Mutating a minibinder against an Azospirillum STAS domain-containing protein

Target sequence: MEDLRESVVVDCSGPMTLAKVDEARDRIRDSMKSARRIDIDCAEAVETSICFIQLLLAARKSAAGRGVALHVRQPISAALRDALERGGFVGAAGSPREAEEFWIGEP

Starting binder: SSKNLSPKQKKKVKELLEDPDFGVPSENGIREAGSEEELKAFLKARLYFMQDEFKAEGVSLDDVVDFAYELLQ

Backbone model:
């Protein structure tokens, strides 16, 4: 039996500075080697940037290619929601359903 | 900076910069970066998960990011 964890939570609390984005990035890469599922907890993420959003999109692509389930936990912080709206990822007319499901989820 | 990348590796980086799977607003990422440091962090985030393929060819992630940055100038 492979010694894989069922799931890992990656906590993204506080200001998502470049250093914190680097830390989250490394946690996600390591988790993809050892877990079947990764949950990203953004409920308390503040001062989020396009770098953080890019990281999670890149991680989604990599996890899909490795057969690892990657999910963004609900709810996301107001700061992340605002950054996503400013960037056109969610909440805009014509936003792709897949993007809405990834970032905001379904009930 | 880009002298460590082969032509094949350079082509791969260009493809990754244009790949829509990284989100529609790659142009938004460039516009919203306020500094070279932030733009390089954005590029590193995009390219990070491919680093093992590049390392197998002897190219560091930093070299790849530097090349991508130069392409966007």
């Amino acid at each position: 039996m492979e010694d894989l964890r069922e799931s890992v939570v990656v906590d993204c609390s506080g200001p998502m500075t470049l250093a914190k984005v680097d830390e989250a990035r490394d946690r996600i890469r390591d988790s993809m080697k050892s877990a079947r599922r990764i949950d990203i907890d953004c409920a308390e993420a503040v001062e989020t940037s396009i770098c953080f959003i890019q990281l999670l999109l890149a991680a989604r692509k990599s996890a899909a290619g490795r057969g690892v389930a990657l999910h963004v936990r609900q709810p996301i912080s107001a700061a992340l929601r605002d950054a996503l709206e400013r960037g056109g990822f969610v909440g805009a007319a014509g936003s792709p359903r897949e993007a809405e499901e990834f970032w905001i989820g379904e009930p | 900076s880009s002298k460590n990348l082969s032509p094949k590796q350079k082509k791969k980086v260009k493809e990754l910069l244009e790949d829509p799977d990284f989100g529609v607003p790659s142009e938004n990422g460039i516009r919203e970066a306020g500094s070279e440091e932030e733009l390089k962090a954005f590029l590193k985030a995009r390219l990070y998960f491919m680093q093992d393929e590049f390392k197998a060819e002897g190219v560091s992630l930093d070299d790849v990011v530097d090349f991508a940055y130069e392409l966007l100038q």

All structures and binding outcomes described here came from computation, and none was measured in an experiment.

1. E38T sent computed binding sharply down, and the starting design remained the running best. Glu38, in the binder's third helix, had only grazed the target's Cys51, yet with threonine the complex could not be modelled with confidence. Threonine's branched side chain suits helices less well, but so marginal a contact did not explain the result.

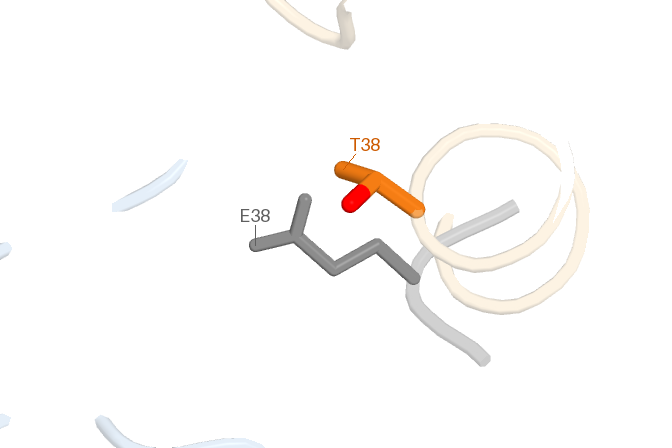
E38T, with no target residue near enough to draw; close-ups show the old side chain in gray, the new one in orange and target residues in blue. Only one of the repeated predictions is pictured each time, with dashes for its possible hydrogen bonds; a bond that most other predictions lack is treated as absent in the text.

2. With A45N, the modelled interface improved, and this variant became the running best. Ala45, also in the third helix, had rested against the target's Gln54 and Leu55. Asparagine kept the Leu55 contact and hydrogen-bonded to the target's Arg25 and the backbone of Cys51. Its compact amide, which can both donate and accept hydrogen bonds, probably suited this partly polar site.

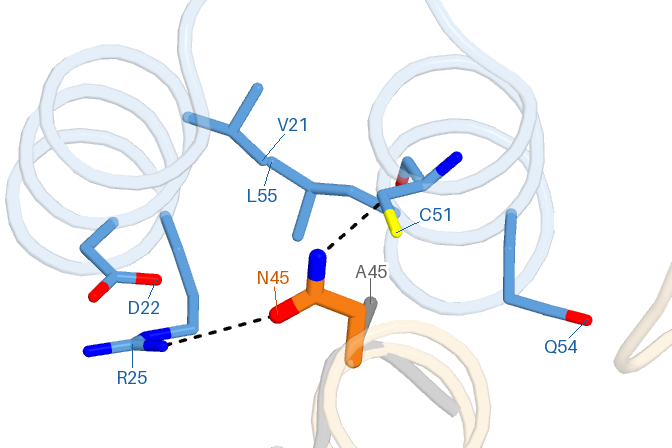
A45N among target residues including Arg25, Cys51, Gln54 and Leu55.

3. Computed binding went up with D21S, which joined A45N in the running best. The binder's loop residue Asp21 had formed a salt bridge with the target's Lys61. Serine still lay against that lysine but made a hydrogen bond instead. A small neutral partner apparently served better, perhaps because a charged group costs more to strip of water.

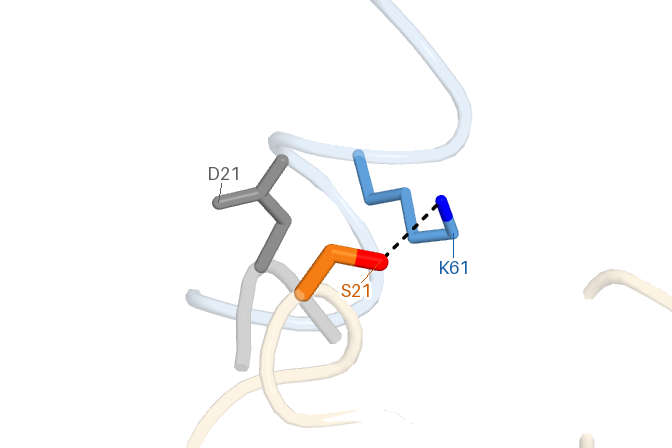
D21S beside the target's Lys61.

4. M50E made the modelled interface deteriorate severely and was discarded. The binder's Met50, in a loop, had no stable target contact, and glutamate merely brushed Lys61. Elsewhere, the binder's Asp19 gained a salt bridge to Lys61 and Phe22 met the target's Ala58, but Ser21 lost Lys61 and Val24 lost Gln54. Methionine may have helped support the binder's own shape.

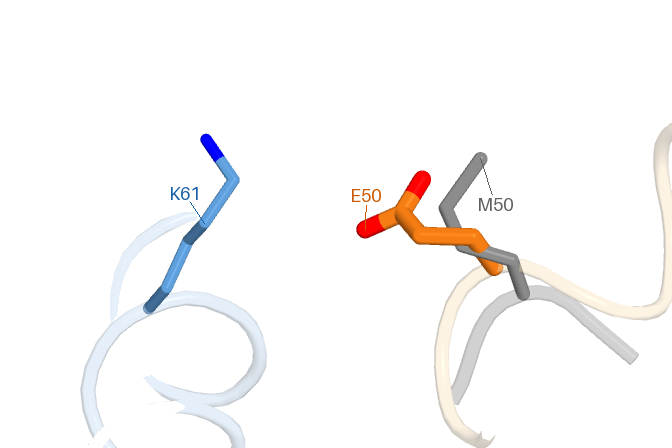
M50E and the target's Lys61.

5. After F22P, computed binding went far down, so the running best stood. The binder's loop residue Phe22 had leaned on the target's Lys61 and hydrogen-bonded through its backbone to Gln54. Proline made no lasting contact, and Ser21 also stopped packing against Lys61. Proline lacks both an aromatic ring and a backbone NH, and it restricts loop geometry; any of these could have mattered.

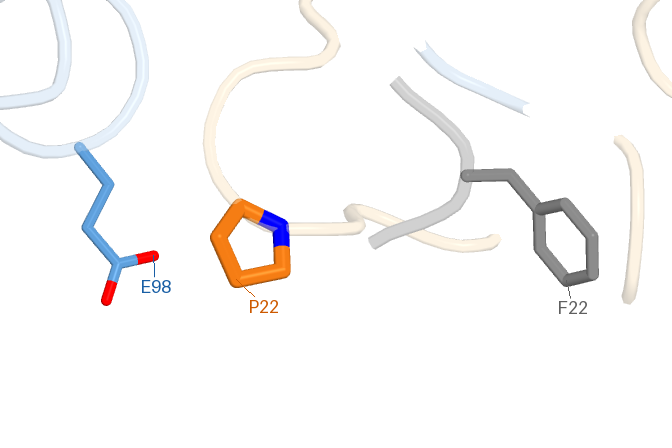
F22P, with the old binder overlaid on the new pose and the target's Glu98 drawn.

6. The modelled interface deteriorated with Y48D, which was not kept. Tyr48, in the binder's third helix, had lain against the target's Arg25 and Arg29 and hydrogen-bonded to Asp26. Aspartate formed salt bridges with both arginines but brought its negative charge close to Asp26. Binder Val24 and Lys44 gained contacts, while Ala41 lost the target's Leu18 and Asp52 lost its salt bridge to Arg29. The new charge pairs apparently could not replace tyrosine's ring and hydroxyl.

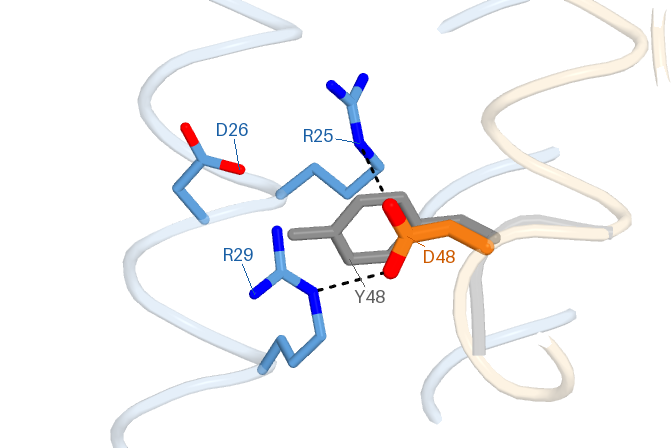
Y48D with the target's Arg25, Asp26 and Arg29.

7. R46N brought computed binding steeply down and was dropped. Arg46, in the binder's third helix, had both packed against and hydrogen-bonded to the target's Gln54. The variant gave no reliable pose, so its contacts could not be read. Asparagine is also polar, but may have been too short to do the same work.

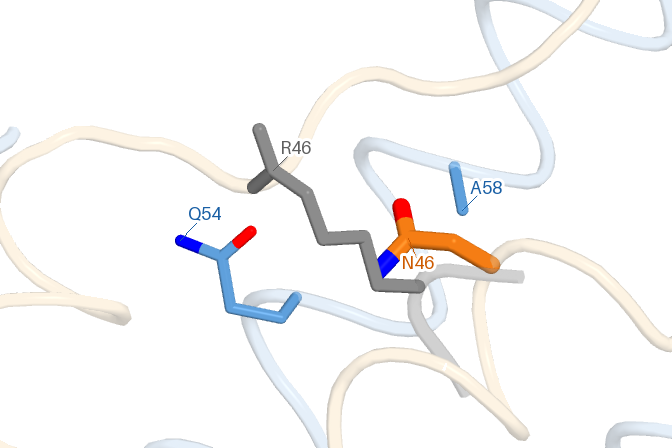
R46N near the target's Gln54 and Ala58.

8. V24F left computed binding essentially level, and the running best kept valine. In its loop, the binder's Val24 had touched the target's Ile50, Gln54 and Phe89. Phenylalanine retained these and also reached Ile53 and Leu57. This largely hydrophobic patch had room for a ring, but covering more of it brought no predicted benefit.

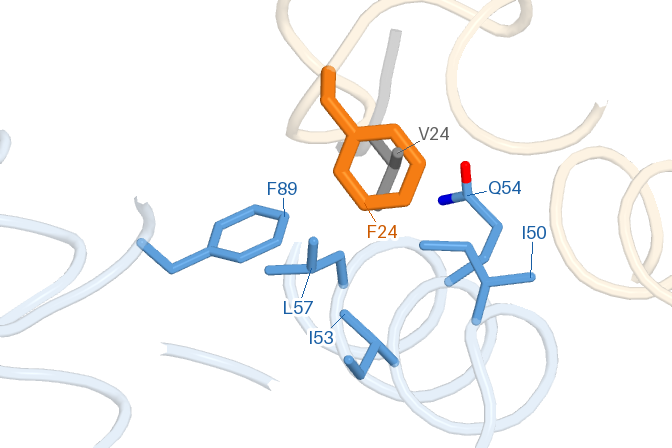
V24F against the target's Ile50, Ile53, Gln54, Leu57 and Phe89.

9. A large deterioration of the modelled interface followed G29L, and glycine stayed. Gly29, in the binder's second helix, had no steady target contact, whereas leucine reached Ile50 and Gln54. However, the binder's Glu37 lost Leu18, Phe42 traded Gln54 for Cys51, and Asn45 lost its hydrogen bond to the Cys51 backbone. The added bulk probably pushed neighbouring residues out of position.

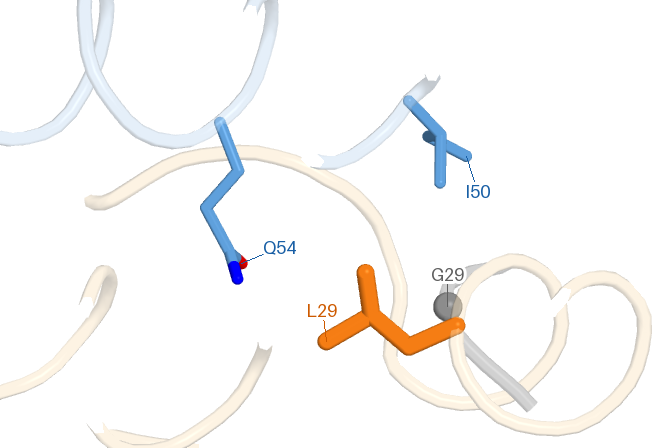
G29L beside the target's Ile50 and Gln54.

10. Y48E drove computed binding far down and was rejected. Glutamate formed salt bridges with the target's Arg25 and Arg29, but gave up tyrosine's packing against Arg29 and its hydrogen bond to Asp26. The binder's Ala41 again lost Leu18. Taken with Y48D, this suggested that the site preferred a broad ring with a neutral hydroxyl to a complementary charge.

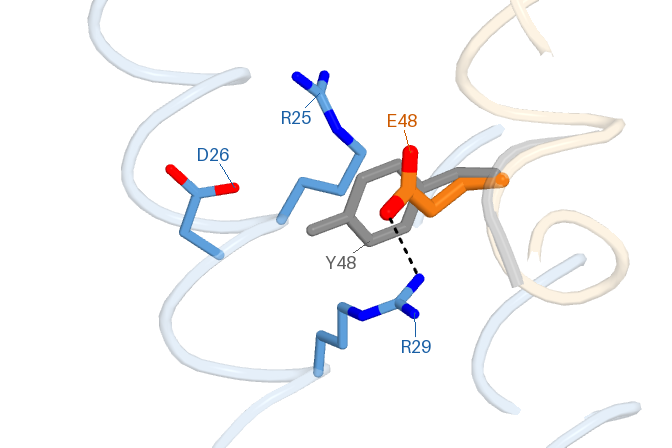
Y48E with the target's Arg25, Asp26 and Arg29.

11. With Q51D, the modelled interface deteriorated greatly, leaving the running best unchanged. Gln51, in the binder's fourth helix, had rested on the target's Arg29, and aspartate turned this into a salt bridge. Binder Asp19 and Phe22 gained contacts, but Ser21 stopped packing against Lys61 and Val24 left Ile50 and Gln54. The short side chain may have reached Arg29 at the cost of shifting the binder.

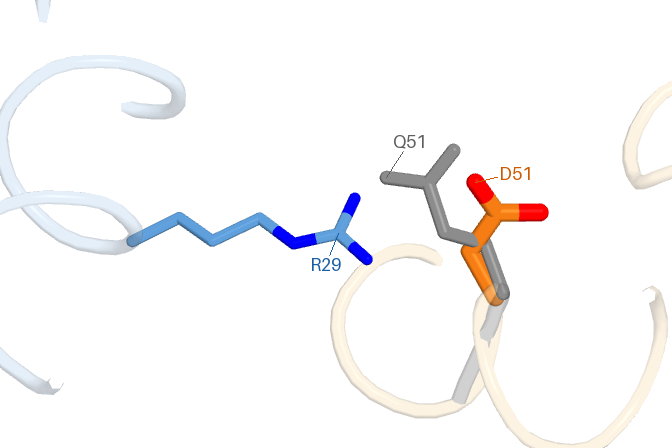
Q51D and the target's Arg29.

12. Computed binding went down drastically with F49G, which was set aside. Phe49, just past the binder's third helix, had nestled among the target's Ile28, Arg29, Met32, Leu55, Ala58, Ala59 and Ser62. With glycine, no trustworthy pose emerged. Removing the ring presumably emptied this mostly hydrophobic pocket and loosened the binder's backbone.

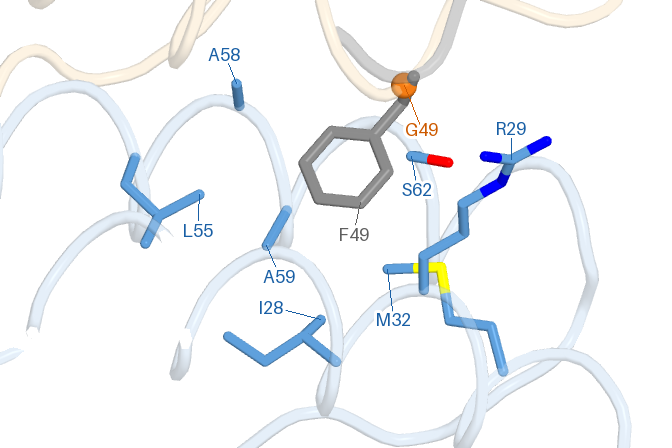
F49G, with the variant overlaid on the earlier design's pose among the target's Ile28, Arg29, Met32, Leu55, Ala58, Ala59 and Ser62.

13. Q51E improved the modelled interface and joined A45N/D21S in the running best. Unlike glutamine, glutamate had no persistent contact with the target, even with Arg29. Instead, the binder's Tyr48 gained a hydrogen bond to Arg29 and Asn28 met Ile50, while Ala41 lost Leu18 and Asp52 lost its salt bridge. The benefit seemed indirect, and given the outcome of Q51D, negative charge alone could not explain it.

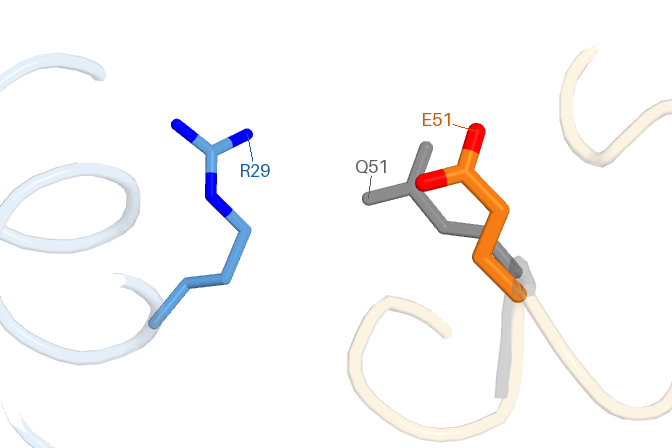
Q51E and the target's Arg29.

14. V24F, now made alongside Q51E, sent computed binding down and was not retained. Phenylalanine again added the target's Ile53 and Leu57 to valine's contacts, but the binder's Asn28 lost its new contact with Ile50. The ring may have competed with Asn28 for space, which would explain why a previously neutral mutation now carried a cost.

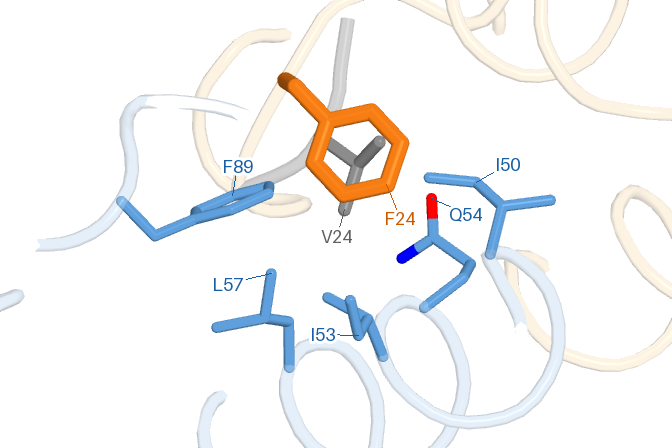
V24F with the target's Ile50, Ile53, Gln54, Leu57 and Phe89.

15. Reversing the earlier loop mutation with S21D made the modelled interface deteriorate sharply, so serine stayed. Aspartate restored the salt bridge to the target's Lys61 in place of the hydrogen bond, and the binder's Asn28 lost Ile50. This agreed with D21S: in both backgrounds, the predictions preferred the neutral residue.

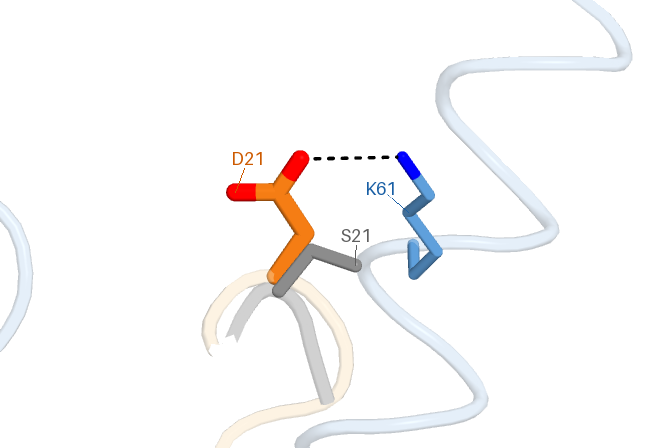
S21D beside the target's Lys61.

16. N45I took computed binding a long way down and was discarded. The binder's Asn45 had hydrogen-bonded to the target's Arg25 and Cys51 backbone while touching Leu55; with isoleucine, the pose was too uncertain to interpret. Isoleucine's side chain cannot make those bonds, but neither could the original alanine's, so its branched bulk probably contributed too.

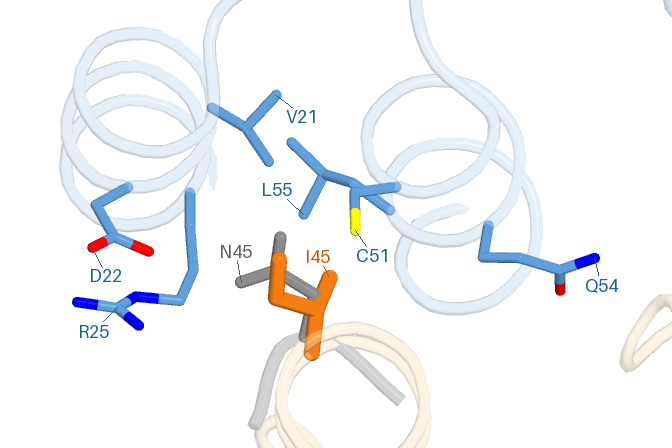
N45I among target residues including Arg25, Cys51, Gln54 and Leu55.

The best design overall carried D21S/A45N/Q51E. Its computed binding was far above that of the starting design, and its interface was predicted with confidence.

Final binder: SSKNLSPKQKKKVKELLEDPSFGVPSENGIREAGSEEELKAFLKNRLYFMEDEFKAEGVSLDDVVDFAYELLQ

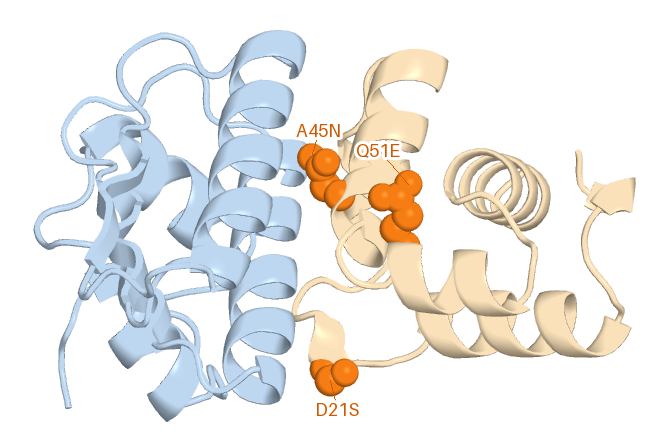
The whole final complex, with the target in pale blue, the binder in pale orange and side chains that differ from the start as orange spheres.

For this target, the predictions favored an aromatic anchor, the binder's Phe49, in the pocket around Ile28, Met32 and Leu55. Beside it, they favored Tyr48 across the target's Arg25, Asp26 and Arg29, and a compact amide at binder position 45 to reach Arg25 and the Cys51 backbone. The target's Gln54 was best served by the long polar side chain of Arg46 and the backbone of Phe22, and its Lys61 by a small neutral hydroxyl at binder position 21. Valine sufficed at binder position 24, against the target's Ile50 and Phe89. Glutamate was preferred at binder position 51, and Glu38 and Met50 were worth keeping despite little direct contact.

The predictions argued against extra bulk at binder positions 24 and 29, a branched hydrophobic residue at 45, proline at 22, and shortening the side chains at 46 and 49. They also disfavored acids that paired directly with the target's Arg25, Arg29 or Lys61 from binder positions 21, 48 and 51: each made its salt bridge, yet gave weaker computed binding than the neutral residue.